# Designing a nanobody against a bacterial UPF0102 protein

The target, bacterial UPF0102 protein COW52_04010: MHNLILGKIGERKAIRYLRKHGYVILTTNYRTPLGEIDIIAREENTLVFIEVKTRSNDGYGLPQEAVDRRKQHRLIRMAHAFLNDRGDQGMTCRFDVVAVLIGAAGRTREIELIRDAFVESSE

The starting binder, a nanobody (VHH) of 114 residues: QVQLVETGGGLVQPGGSLRLSCTASGFTDRNYAMTWYRQAPGKQRELVAVIDLLLGYTNYTDSVRGRFTISRDNTKNMVYLQMNSLKPEDTAVYYCNVNGSGSWGQGTQVTVSS

Residues are numbered sequentially along each chain, not by an antibody scheme. All structures and binding outcomes here were predicted computationally, and none was measured experimentally.

The site on the target took in strand residues V24 to T28, Y30, R42 and L47, helix residues R19 and F82, and a loop including R86, D88 and M91. At the start, binder N31 (CDR1) hydrogen-bonded to target R42. In CDR2, D52 formed a salt bridge with that arginine, and L54 and L55 lay against it. Binder Y57, T58 and N59 reached the target loop, while N99 (CDR3) met target R19 and I25.

Every edit was made to the binder, and each trial was built on and compared with the best design so far, called the reference.

Trial 1. Note on Y32H: predicted binding went up. Both the tyrosine and the smaller histidine at this CDR1 position only grazed target V24 and R42, and binder L55 lost its contact with target M91. These contacts did not explain the gain. H32 was carried into the new reference.

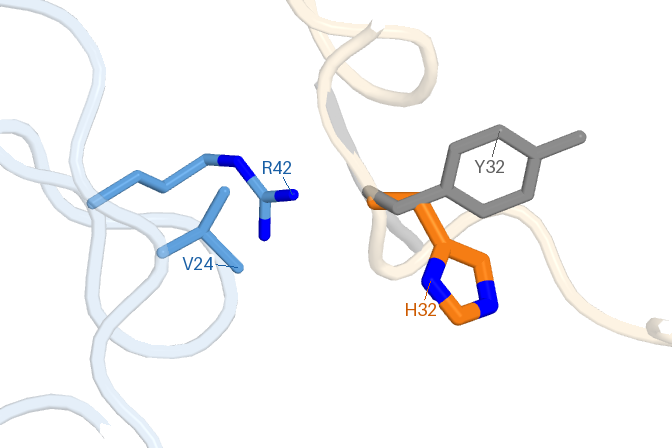
Y32H beside target V24 and R42, with the old side chain gray, the new one orange and target residues blue, as in all the close-ups. Only one of the repeated predictions is pictured each time, with dashes for its possible hydrogen bonds; some don't hold up in repeat predictions, and the text doesn't count them.

Trial 2. Predicted affinity after N31Q and H32D stood far below that of the reference, and the variant could not be placed reliably on the target. Binder N31 had hydrogen-bonded to target R42, with H32 at the edge of the interface. A longer amide may have missed that bond, or the new charge may have disturbed CDR1. Both edits were dropped.

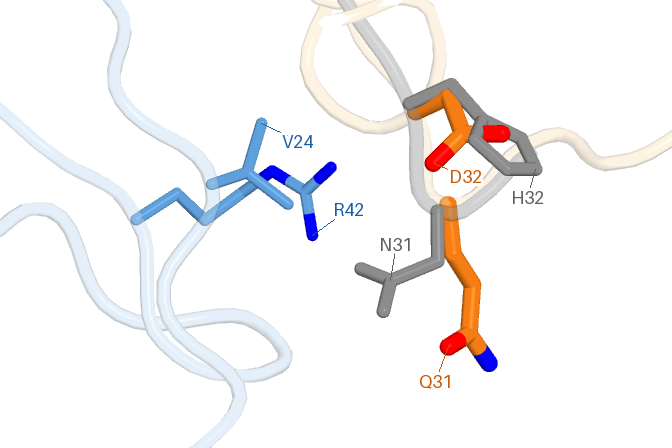
N31Q and H32D near target V24 and R42.

Trial 3. L54Y with Y57N likely disfavored complex formation by a wide margin, leaving no dependable binding geometry. In CDR2, L54 had rested on target R42, while Y57 had covered target L47 and M91 and hydrogen-bonded to D88. Asparagine offers much less nonpolar surface, and a ring at 54 may have been too bulky, but either edit could have been responsible. Neither was kept.

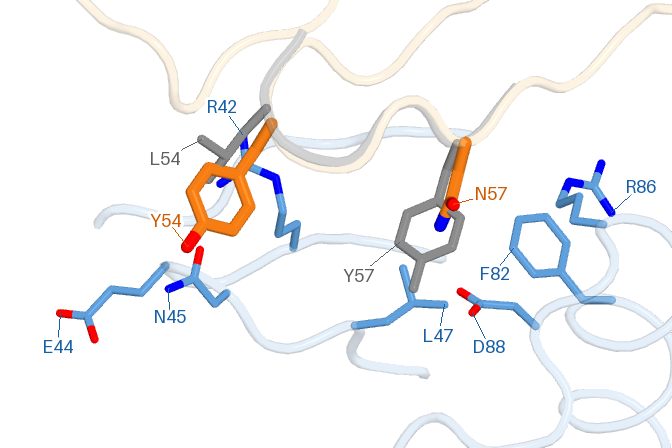
L54Y and Y57N laid onto the earlier pose, near target R42, L47 and D88.

Trial 4. The modelled interaction made by the L54I variant lost strength against the reference. Isoleucine still lay against target R42, and binder L55 even gained contacts with target L47 and M91, so the contacts gave no clear reason. Isoleucine branches closer to the backbone than leucine, which may have suited this loop less well. L54 stayed.

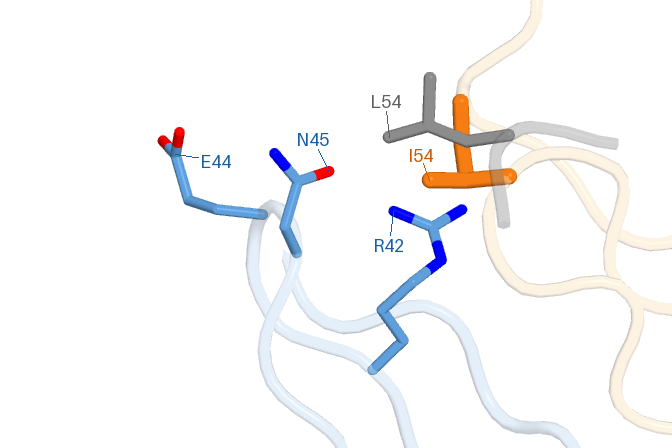
L54I with target R42, E44 and N45.

Trial 5. Note on T58W: predicted binding went down sharply, and no credible complex emerged. Binder T58, in CDR2, had hydrogen-bonded to target R86 through its backbone. Tryptophan has the same backbone atoms, so its large ring may have prevented the close approach that the bond needed. T58 stayed.

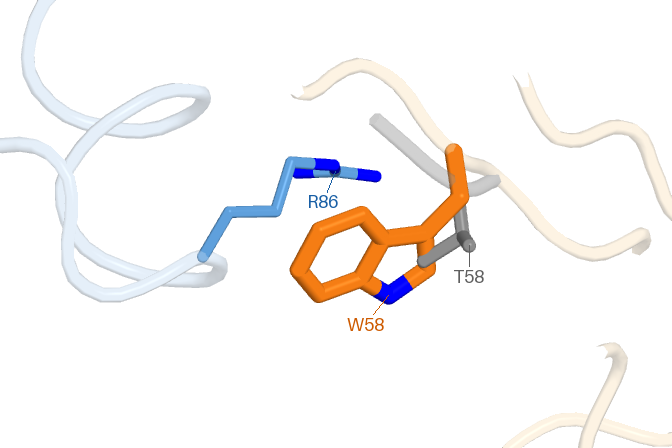
T58W laid onto the earlier pose, beside target R86.

Trial 6. Computed affinity after A33K and D52Y stood far below that of the reference, with the binder's placement uncertain. Binder A33 had sat just off target V24, I25 and L26, a nonpolar stretch ill suited to a long, charged lysine. Tyrosine at 52 could not reproduce the aspartate's salt bridge to target R42. Either change might have sufficed, and both were discarded.

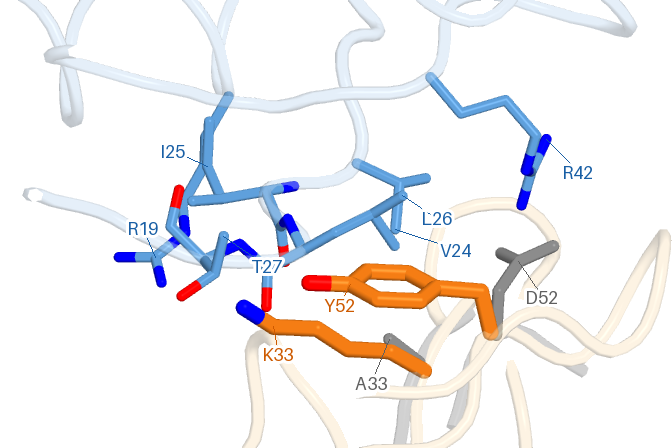
A33K and D52Y laid onto the earlier pose, with target V24, I25, L26 and R42.

Trial 7. N59F likely favored complex formation, and strongly. The asparagine in CDR2 had hydrogen-bonded to target T27 and R86 and touched Y30. Phenylalanine gave up those bonds and nestled against target L26, T27, Y30, I40 and F82, while binder Y57 also reached F82. Burying an aromatic ring in this largely hydrophobic patch was apparently worth more than the two polar bonds. F59 entered the reference.

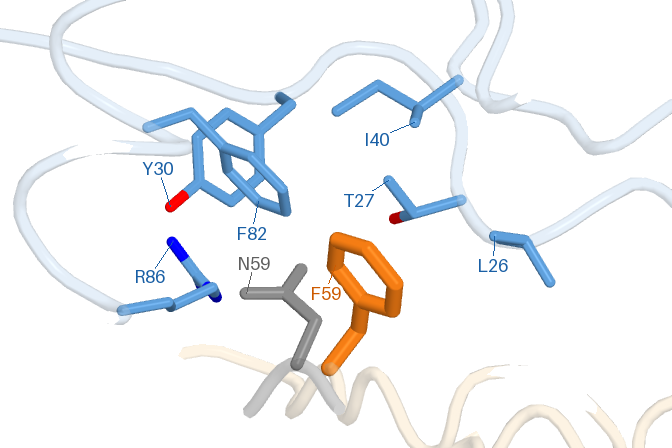
N59F among target L26, T27, Y30, I40 and F82.

Trial 8. The predicted interaction made by the Y57K and F59W variant gained strength over the reference. The binder shifted on the target. Y57 had touched target L47, F82, R86 and M91 and bonded to D88, whereas K57 lay along M91 and hydrogen-bonded to the backbone of Q89. W59 rested on target L26, F82 and M91.

The shift also brought binder A33 against target L26 and gave two new hydrogen bonds, from binder T35 to the L26 backbone and from binder Y37 to target T27. Binder D52 left target L26, and L54 drew away from R42 and N45. The gain could not be credited to either edit alone, and both were carried forward.

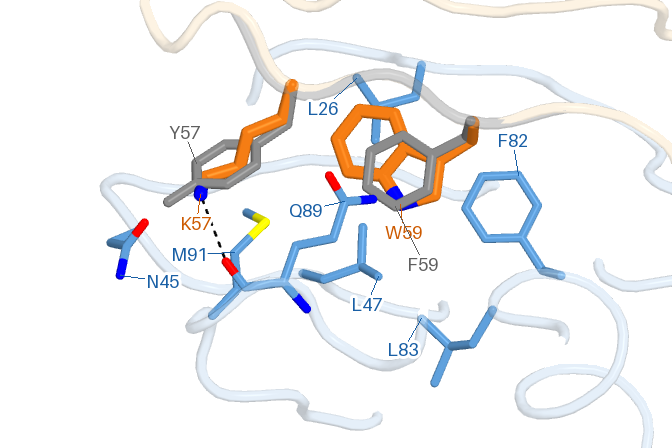
Y57K and F59W with target L26, F82, Q89 and M91, the old binder laid onto the new pose.

Trial 9. Note on K57I: predicted binding went down steeply. Isoleucine touched target L26, L47, F82 and M91, but its side chain could not make lysine's hydrogen bond to the Q89 backbone. The binder moved, and its A33, T35 and Y37 lost their hold on target L26 and T27. Lysine's reach and polar tip may have helped set the more favorable orientation. K57 stayed.

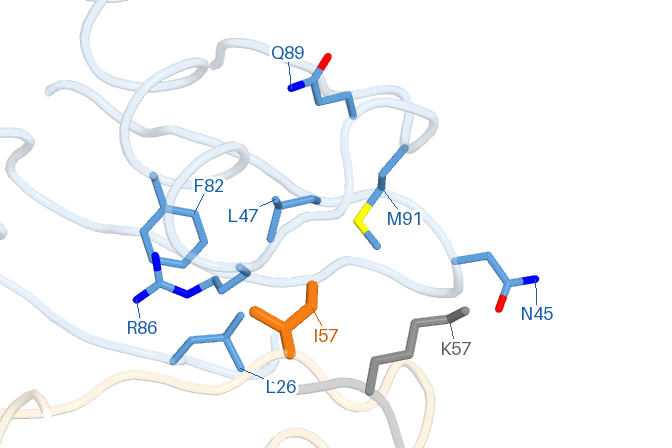
K57I with target L26, L47, F82, Q89 and M91.

Trial 10. Expected affinity after A33V and L55R stood far below that of the reference, and the prediction gave no trustworthy arrangement. Binder A33 was already against target L26, so valine may have crowded it. Binder L55 had leaned on target R42, where an arginine would bring two positive charges together. The two effects could not be separated, and neither edit was kept.

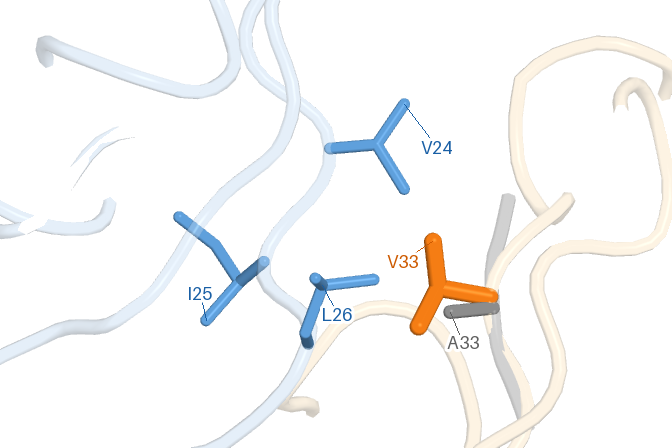
A33V laid onto the earlier pose, beside target V24, I25 and L26.

Trial 11. W59L likely disfavored complex formation considerably. Tryptophan had spanned target L26, F82 and M91, and leucine reached only F82. The binder shifted and, despite some new contacts elsewhere, lost those from its A33, T35 and Y37 to target L26 and T27. Hydrophobicity alone seemed insufficient at 59 without the breadth of an aromatic ring. W59 stayed.

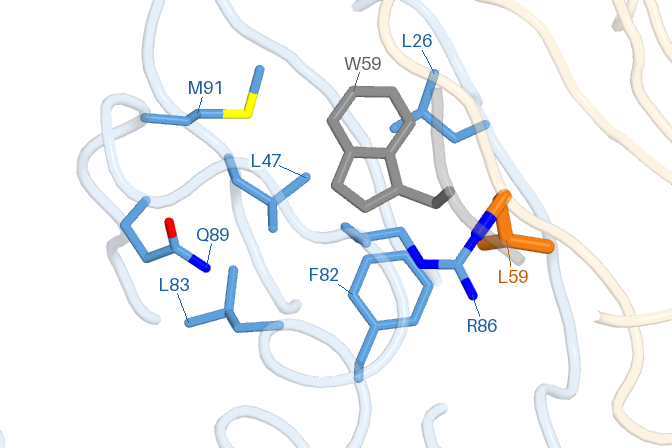
W59L with target L26, F82 and M91.

Trial 12. The computed interaction made by the H32Y and T58E variant roughly kept the strength of the reference. Either ring at binder position 32 merely brushed target V24. Glutamate at 58 retained the backbone hydrogen bond to target Q89 but lost threonine's bond to R86, and formed no salt bridge in its place. Both edits may have been mild, or their effects may have cancelled. The reference was unchanged.

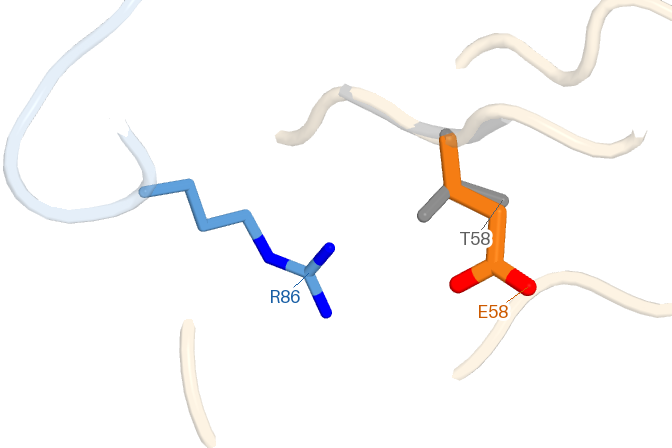
T58E beside target R86.

Trial 13. Note on L54D: predicted binding went down a long way, and no convincing docked structure was obtained. Binder L54 had only skimmed target R42, so lost contact did not explain the drop. Although an acid might seem a natural partner for that arginine, a second negative charge near binder D52 may have unsettled CDR2. L54 stayed.

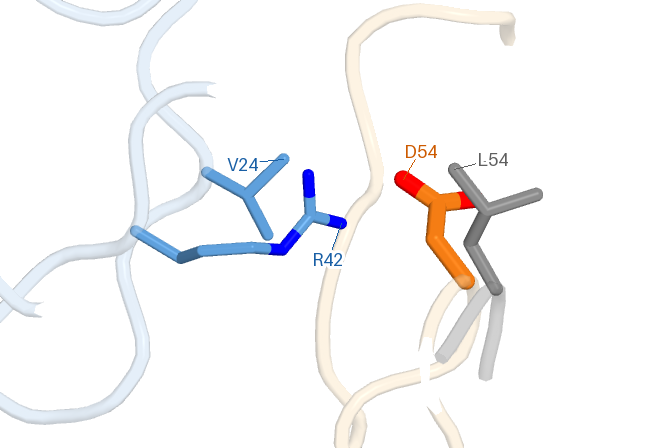
L54D laid onto the earlier pose, near target V24 and R42.

Trial 14. Modelled affinity after G100L stood far below that of the reference, and the binder's position became unreliable. G100, in CDR3, had hydrogen-bonded through its backbone to target R19. Glycine permits close approaches and backbone angles that are difficult for other residues, and adding a side chain may have cost either. G100 stayed.

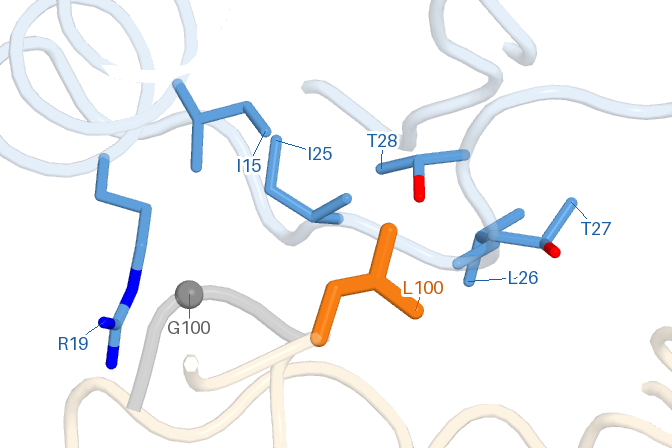
G100L laid onto the earlier pose, among target I15, R19, I25 and T28.

Trial 15. N99R likely disfavored complex formation heavily, with no well-defined complex predicted. This CDR3 asparagine had lain against target I25 and hydrogen-bonded to the backbone of L26. Arginine can also donate hydrogen bonds, but it was probably too long for such a close fit against the strand. N99 stayed.

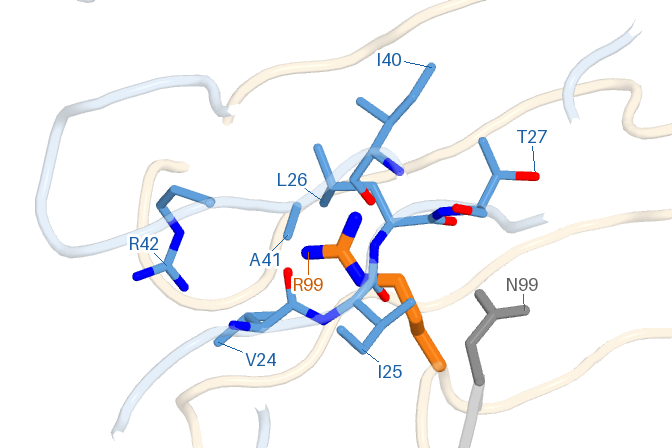
N99R laid onto the earlier pose, near target I25, L26 and R42.

Trial 16. The predicted interaction made by the G100N variant lost strength against the reference. Asparagine made only glancing contact with target I15, R19, I25 and T28. Glycine's backbone bond to R19 disappeared, as did the bond between binder T58 and target R86. The penalty was milder than with leucine, but it again suggested that a side chain was a burden here. G100 stayed.

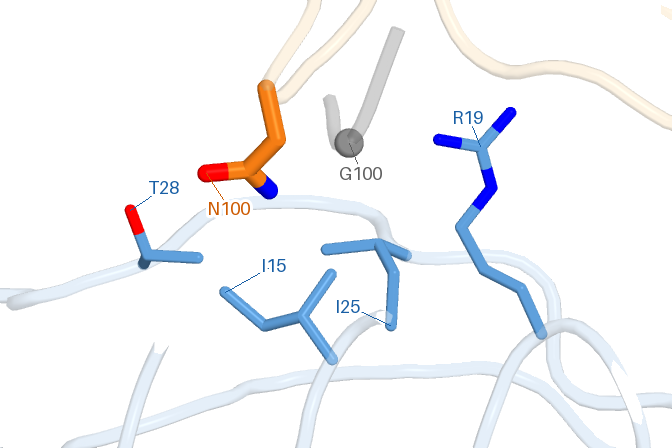
G100N with target I15, R19, I25 and T28.

Trial 17. Note on W59R: predicted binding went down drastically, and the binder could not be positioned with confidence. Arginine is large, but it would have put a charge where tryptophan had covered target L26, F82 and M91. Burying that charge among nonpolar side chains was probably too costly. W59 stayed.

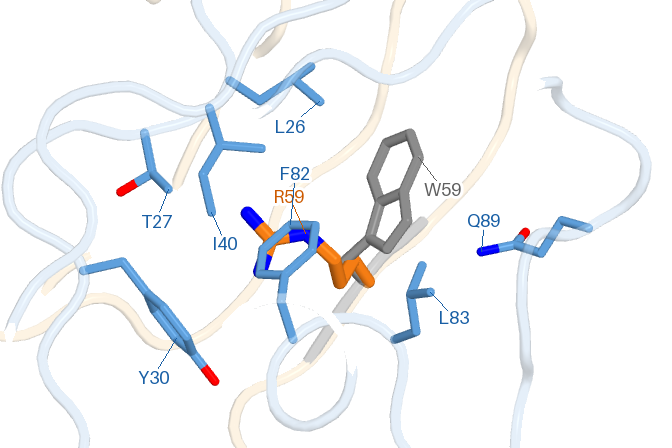
W59R laid onto the earlier pose, near target L26, Y30 and F82.

Trial 18. Predicted affinity after K57Y and W59L stood far below that of the reference. Y57 touched target L47 and M91 without lysine's bond to Q89, and L59 touched target L26, T27, Y30 and F82. The binder shifted, again losing the contacts of its A33, T35 and Y37. W59L had been damaging alone, and restoring tyrosine at 57 did not rescue it. Both edits were dropped.

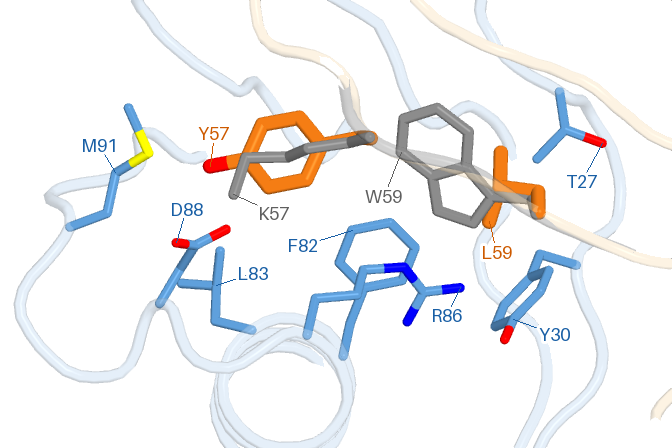
K57Y and W59L with target T27, Y30, F82 and M91, the old binder laid onto the new pose.

The best design overall came from trial 8 and differed from the start by Y32H, Y57K and N59W. It was predicted to bind far better than the start, with a confidently modelled interface.

The final sequence: QVQLVETGGGLVQPGGSLRLSCTASGFTDRNHAMTWYRQAPGKQRELVAVIDLLLGKTWYTDSVRGRFTISRDNTKNMVYLQMNSLKPEDTAVYYCNVNGSGSWGQGTQVTVSS

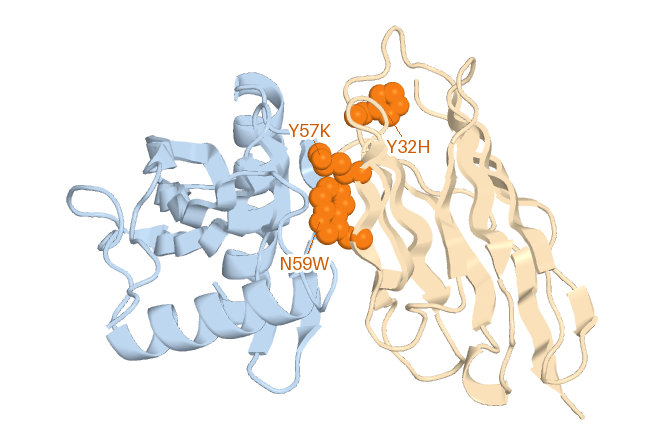
The whole final complex, with the target pale blue, the binder pale orange and side chains that differ from the start as orange spheres.

Against this target, the predictions favored above all a large aromatic side chain at binder position 59, covering the hydrophobic patch around target L26 and F82. Tryptophan there was best paired with lysine at 57, which lay along target M91 and bonded to the Q89 backbone. That pairing came with binder A33, T35 and Y37 engaging target L26 and T27, contacts lost whenever either residue was replaced.

Around this core, binder N31, D52 and L55 held target R42 through a hydrogen bond, a salt bridge and packing, although none was edited alone. CDR3 favored a compact polar N99 against the target strand and a glycine at 100 beside target R19. The framework added contacts that no trial tested, including binder Q44 and R45 with target R31, binder L47 with target Y30 and F82, and a salt bridge from binder R65 to target D85.

The predictions argued against leucine or arginine at binder position 59, isoleucine at 57, isoleucine or aspartate at 54, and bulky replacements at 58, 99 and 100. They favored keeping the aromatic core and its surrounding hydrogen bonds intact over simply adding hydrophobic contacts.